A binder at this site has to cover a patch of nonpolar side chains while also accommodating a run of arginines, each with a greasy stem and a positively charged tip. The target is a DUF7848 domain-containing protein from Streptomyces, and the binder is a helical minibinder of 64 residues. All structures and binding effects here are computed predictions, and experiments might show otherwise.

Target sequence: MNDTYALRRFAVVFDTEPDAEPATYRMQCAVCDAFGPTVEAVQGDDKSTLGARIEAAREASDWVRQHRSTNREHFTYRLIETHPYRLAPGEWRR

Starting binder: MFAKMTREELEELVEILMKELENTDSPAAKAALEAIIVRIMFQIFLQRNLEEDDEKEKKKKKGH

Here is the predicted structure of the unmutated complex.
Amino acid sequence: MNDTYALRRFAVVFDTEPDAEPATYRMQCAVCDAFGPTVEAVQGDDKSTLGARIEAAREASDWVRQHRSTNREHFTYRLIETHPYRLAPGEWRR
Amino acid sequence: MFAKMTREELEELVEILMKELENTDSPAAKAALEAIIVRIMFQIFLQRNLEEDDEKEKKKKKGH
Repeated sequence: MNDTYALRRFAVVFDTEPDAEPATYRMQCAVCDAFGPTVEAVQGDDKSTLGARIEAAREASDWVRQHRSTNREHFTYRLIETHPYRLAPGEWRR
Repeated sequence: MFAKMTREELEELVEILMKELENTDSPAAKAALEAIIVRIMFQIFLQRNLEEDDEKEKKKKKGH
């Protein structure tokens, strides 16, 4: 009897629960290793999840302009993203 | 070889992907499509910033 293995099946899903941590976007200069701010994709007001992520990406990208204004020779950057995932019990399919 | 896409071409691609998102029911496929859209928007923002900076440089050279 393998009921223990059949009792819980998990799906790995992008975490869209209300208590999920936000996706984040952050730039880093690859020349001097300076970091821009970690911008969280805060869903609220009238923004969809996608809209919040787009706006966070916009804000993170603005730091590159700011950094270049005083570091004109720095042409190489990294985009650092975090994305929340959750292991969800698949109770329907045993 | 891929040709370099202009900002306008990237914006058109986003519009196409947004329409595909409307027709996507799978949560995994939807999440993947959204991730692609955000990555392209990021590239659009960087390109726009560079274009704005280039226009400021031209104005300084032409101006006084």

Each mutant is compared with its parent, the best design so far. Edited residues belong to the binder, whose second helix supplies most of the starting interface.

## Leu46→Glu

Leu46, in the second helix, rests against target Ser61 and Val64. If Leu46→Glu were made, would binding suffer?

Yes, predicted binding suffers greatly, and the parent stays. Glu46 hydrogen-bonds to target Ser61 and still meets Val64, while binder Asn49 loses a hydrogen bond to target Arg65. The new bond probably cannot repay the cost of partly burying a charge.

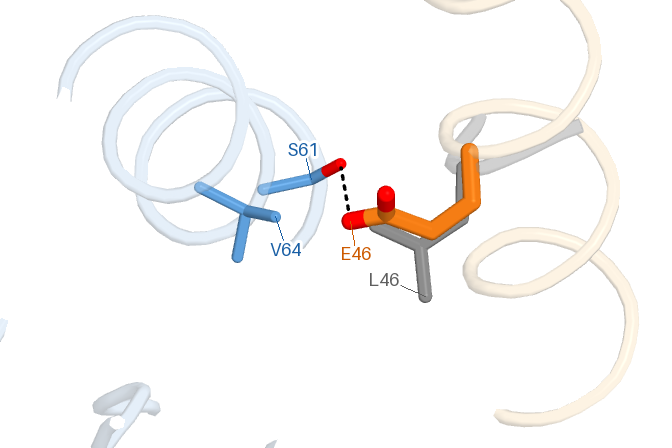
Leu46→Glu is shown with the old side chain in gray, the new one in orange, and target Ser61 and Val64 in blue. Dashes in these pictures mark polar contacts in a single prediction; some don't hold up in repeat predictions, and the text doesn't count them.

## Phe45→Tyr

Phe45, in the same helix, lies against target Ile54, Ala57 and Arg58. Can Phe45→Tyr be made without losing binding?

No, binding is expected to drop, so the edit is set aside. Tyr45 keeps target Ile54 and Arg58 but loses Ala57. The added hydroxyl may shift the ring or be poorly solvated here.

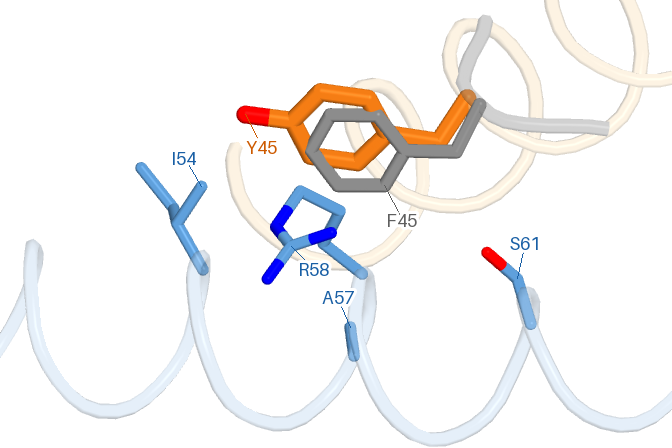
Phe45→Tyr is shown with target Ile54, Ala57, Arg58 and Ser61.

## Leu46→Gly

Does Leu46→Gly, which removes the side chain touching target Ser61 and Val64, reduce affinity?

Yes, predicted affinity falls sharply, and leucine stays. The mutant cannot be placed reliably on the target, so its contacts are unknown. Glycine probably both leaves a gap and destabilizes the helix.

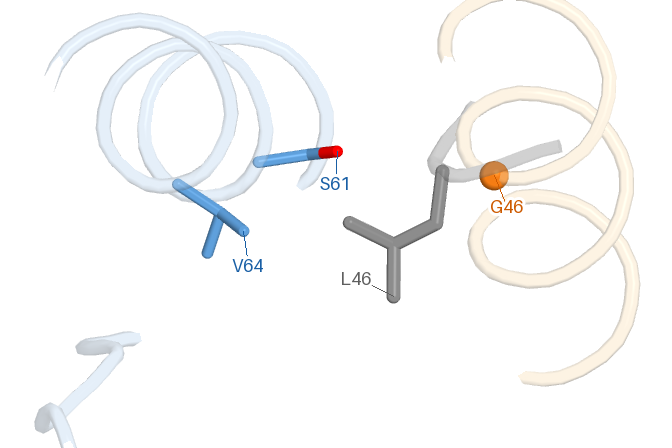
Leu46→Gly is shown beside target Ser61 and Val64.

## Asn49→Ile

Asn49, in the second helix, leans on target Arg65 and hydrogen-bonds to it. If Asn49→Ile were made, would binding suffer?

No, predicted binding improves, and this mutant becomes the parent. Ile49 lies against target Arg65 without hydrogen bonds, and binder Phe42 gains target Tyr25 and Ala60. Binder Arg48 no longer sits near the like charge of target Arg58, although binder Leu46 loses target Ser61 and binder Asp53 loses its salt bridge to Arg65. Isoleucine plausibly suits the arginine's stem, and it favors a helix more than asparagine does.

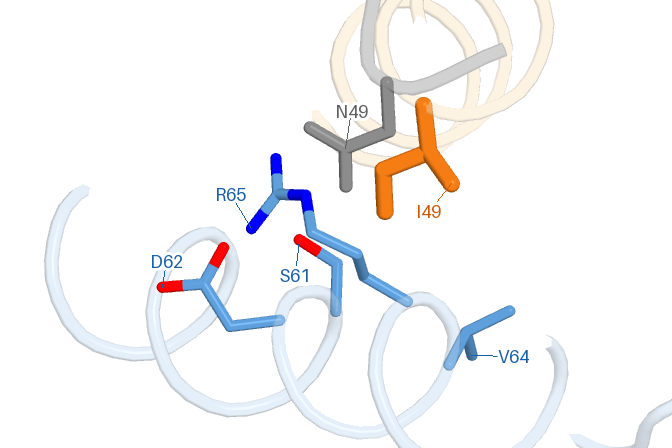
Asn49→Ile is shown with target Ser61, Asp62, Val64 and Arg65.

## Leu50→Ser

The binder's neighboring Leu50 touches target Arg68. Can Leu50→Ser be made without losing binding?

Yes, binding is expected to hold steady, but without a gain the parent stays. Ser50 has no lasting target contact, and binder Phe45 trades target Ile54 for Ser61. The leucine's contact appears dispensable.

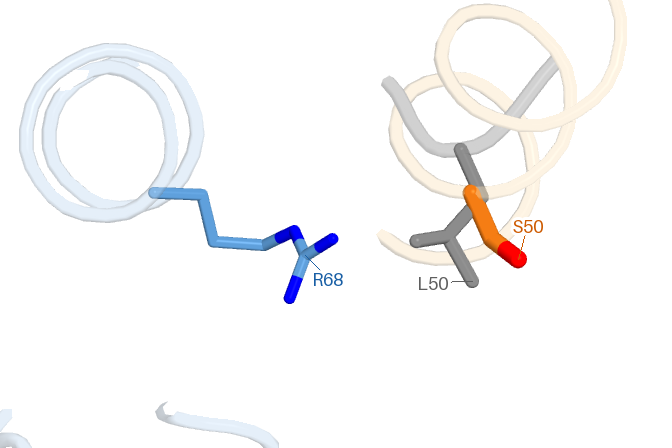
Leu50→Ser is shown beside target Arg68.

## Pro27→Tyr

Pro27, early in the second helix, only grazes target Thr16. Does Pro27→Tyr reduce affinity?

No, modelled affinity is about the same, and the parent is kept. Tyr27 also just brushes target Thr16, so this position is probably too peripheral for a large ring to help.

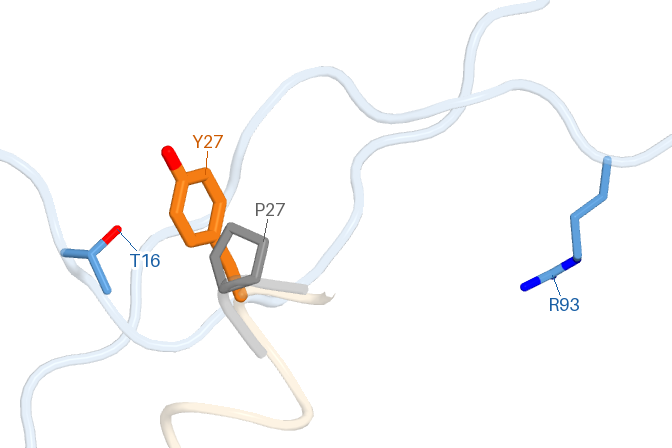
Pro27→Tyr is shown with target Thr16 and Arg93.

## Leu21→Val

Leu21, in the first helix, makes glancing contact with target Leu50. If Leu21→Val were made, would binding suffer?

No, predicted binding holds, and the parent stays. Val21 has no persistent target contact, while binder Ile49 picks up target Ser61. There is apparently little to lose here.

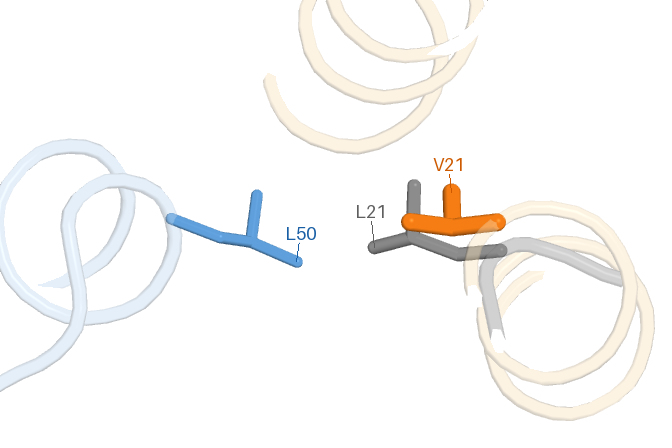
Leu21→Val is shown near target Leu50.

## Phe42→Leu

Phe42, midway along the second helix, nestles among target Tyr25, Met27, Ala57, Ala60, Ser61 and Leu79. Can Phe42→Leu be made without losing binding?

Yes, computed binding is comparable, though the edit is not carried forward. Leu42 loses target Tyr25 and Ala60 but keeps the rest, and binder Ile49 gains target Ser61. A sizable nonpolar side chain seems sufficient, with or without a ring.

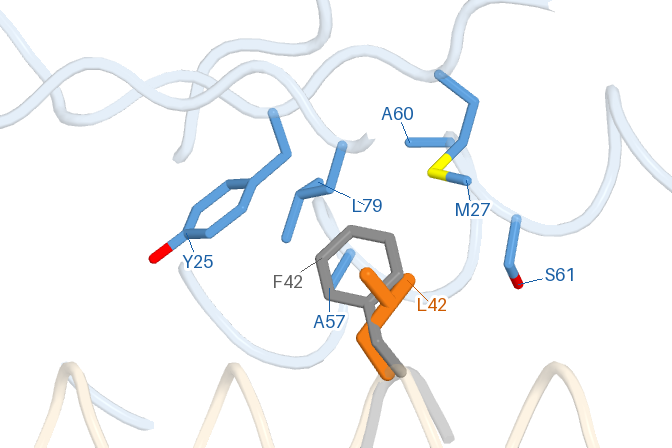
Phe42→Leu is shown among target Tyr25, Met27, Ala57, Ala60, Ser61 and Leu79.

## Ile49→Asp

Ile49 rests on target Arg65. Does Ile49→Asp reduce affinity?

Yes, predicted affinity decreases, so isoleucine stays. Asp49 forms salt bridges with target Arg58 and Arg65 and a backbone hydrogen bond to the latter, but sits near the negative target Asp62. Binder Asp53 regains target Arg65, while binder Phe42 loses target Tyr25, Ala57 and Ala60. Repulsion and the cost of stripping water from a carboxylate may outweigh the new bonds. Isoleucine's advantage over both asparagine and aspartate suggests a preference for nonpolar packing.

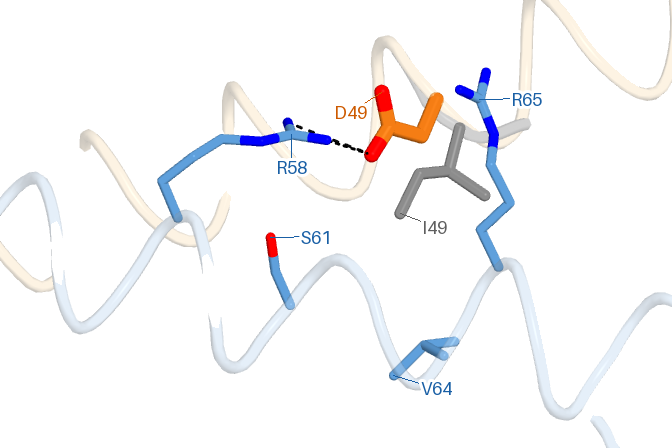
Ile49→Asp is shown with target Arg58, Ser61, Val64 and Arg65.

## Met41→Ser

Met41, in the second helix, contacts target Ile54. If Met41→Ser were made, would binding suffer?

No, modelled binding stays level, and the parent is kept. Ser41 still reaches target Ile54, which may be enough, and binder Ile49 gains target Ser61. Binder Phe42 loses the same contacts as in the previous mutant, so those losses alone probably do not explain that decline.

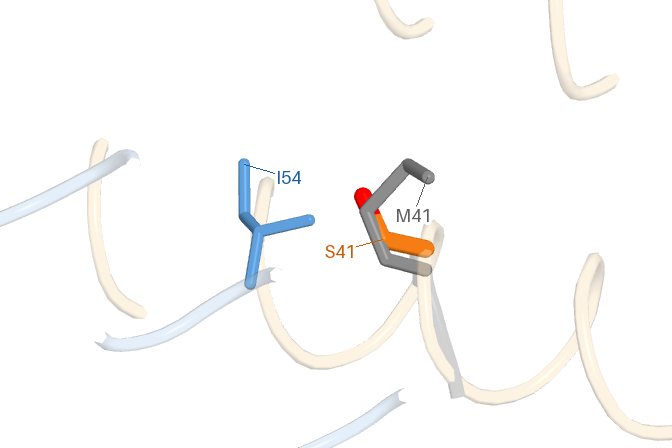
Met41→Ser is shown beside target Ile54.

## Asp53→Glu

Asp53, late in the second helix, forms salt bridges with target Arg68 and Arg72. Can Asp53→Glu be made without losing binding?

Yes, binding is predicted to improve, and this mutant becomes the parent. Glu53 gives up target Arg72 but now lies along Arg68 as well as pairing with its charge. Binder Phe45 also gains target Ser61. The extra methylene likely lets one side chain combine packing with a salt bridge, and glutamate is also the better helix former.

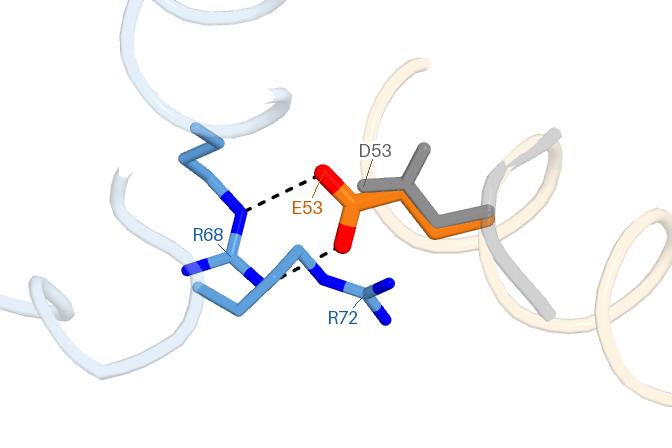
Asp53→Glu is shown with target Arg68 and Arg72.

## Leu50→Met

Binder Leu50 still touches target Arg68. Does Leu50→Met reduce affinity?

No, computed affinity is steady, and the parent stays. Met50 keeps that contact, while binder Phe45 loses target Ser61. With serine also tolerated earlier, this position appears permissive.

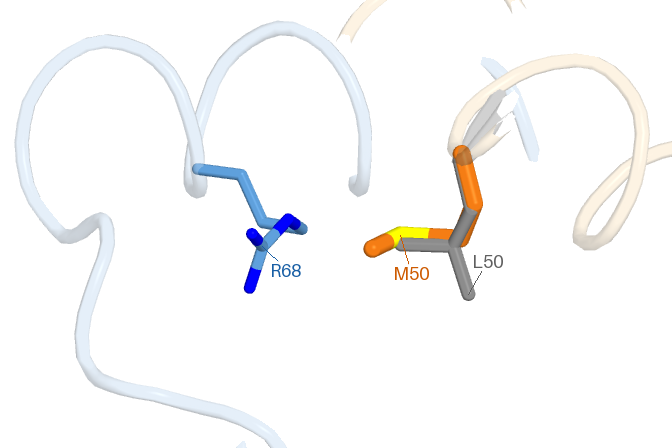
Leu50→Met is shown beside target Arg68.

## Glu55→Gly

Glu55, late in the second helix, has no stable partner on the target. If Glu55→Gly were made, would binding suffer?

No, predicted binding is much the same, and the parent remains. Gly55 has no partner either, and binder Phe45 again loses target Ser61. Glycine is probably tolerated because, unlike at position 46, it removes no interface side chain.

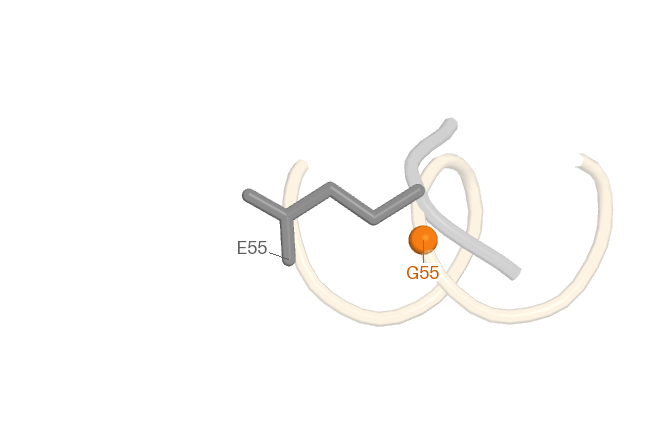
Glu55→Gly is shown with no target residue close enough to draw.

## Glu34→Gln

Glu34, in the second helix, touches target Thr49 and Leu50 and forms a salt bridge with Arg53. Can Glu34→Gln be made without losing binding?

Yes, binding is expected to hold, though the parent is kept. Gln34 loses target Thr49, keeps Leu50 and hydrogen-bonds to Arg53, while binder Phase45 loses target Ser61. A neutral hydrogen bond seems an adequate substitute for the charge pair.

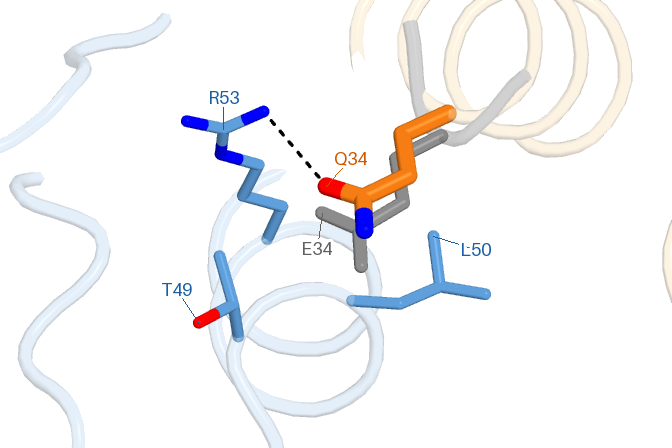
Glu34→Gln is shown with target Thr49, Leu50 and Arg53.

## Ala31→Leu

Ala31, early in the second helix, sits against target Phe14. Does Ala31→Leu reduce affinity?

No, modelled affinity holds, and the parent stays. Leu31 meets the same ring, and binder Phe45 slips from target Ser61. The added bulk finds no new partner, which may be why it brings no gain.

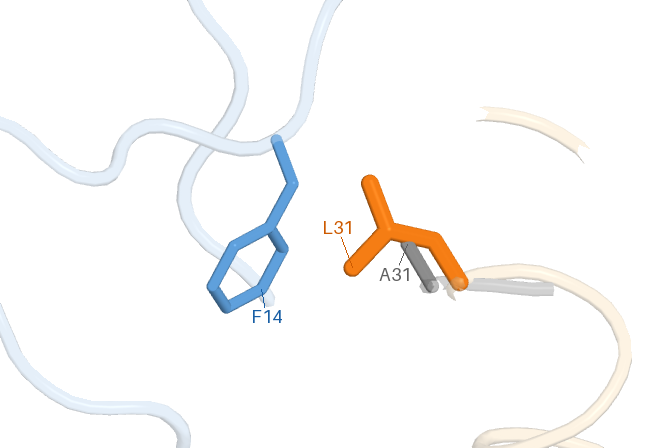
Ala31→Leu is shown beside target Phe14.

## Glu57→Asp

Glu57, toward the end of the second helix, pairs with target Arg72. If Glu57→Asp were made, would binding suffer?

No, predicted binding is about equal, and the parent is retained. Asp57 keeps the salt bridge, so either length seems to serve. Binder Phe45 once more loses target Ser61, suggesting that this contact matters little.

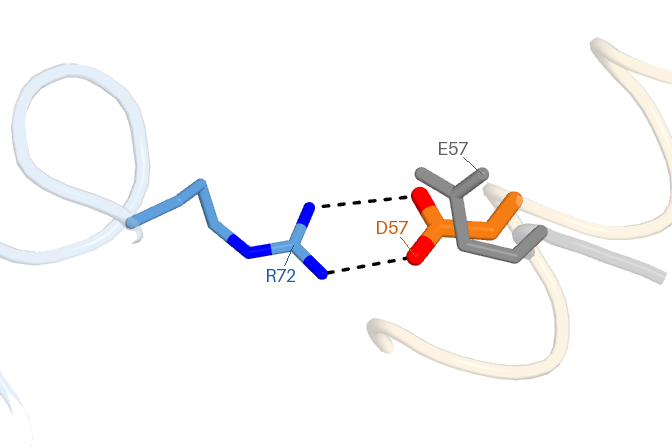
Glu57→Asp is shown beside target Arg72.

## What the target wants

The best design carries Asn49→Ile + Asp53→Glu. It is predicted to bind better than the starting binder, and its interface is modelled with confidence.

Final binder: MFAKMTREELEELVEILMKELENTDSPAAKAALEAIIVRIMFQIFLQRILEEEDEKEKKKKKGH

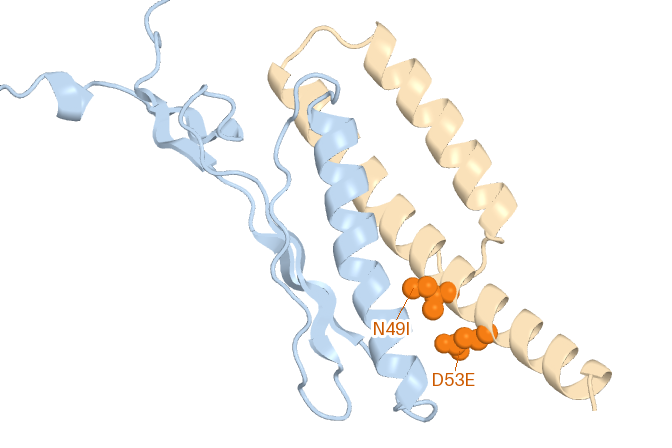
The final complex is shown with the target in pale blue, the binder in pale orange, and the side chains changed by Asn49→Ile + Asp53→Glu as orange spheres.

The predictions favor a nonpolar stripe along the binder's second helix: phenylalanine or leucine at 42 against target Met27 and Leu79, phenylalanine at 45 by Ala57 and Arg58, leucine at 46 on Val64, and isoleucine at 49 on Arg65. Binder Met18, Ile37 and Val38 extend the packing but are untested.

Polar partners for the target's arginines flank this stripe. Binder position 53 does better with glutamate than aspartate, 57 accepts either, and 34 accepts glutamate or glutamine. The untested binder Glu52 pairs with target Arg65. Binder positions 21, 27, 31, 41, 50 and 55 tolerate the edits tried.

The predictions argue most strongly against glutamate or glycine at 46, and also against tyrosine at 45 and aspartate at 49. Within the stripe they favor nonpolar packing, even where a hydrogen bond or salt bridge is available.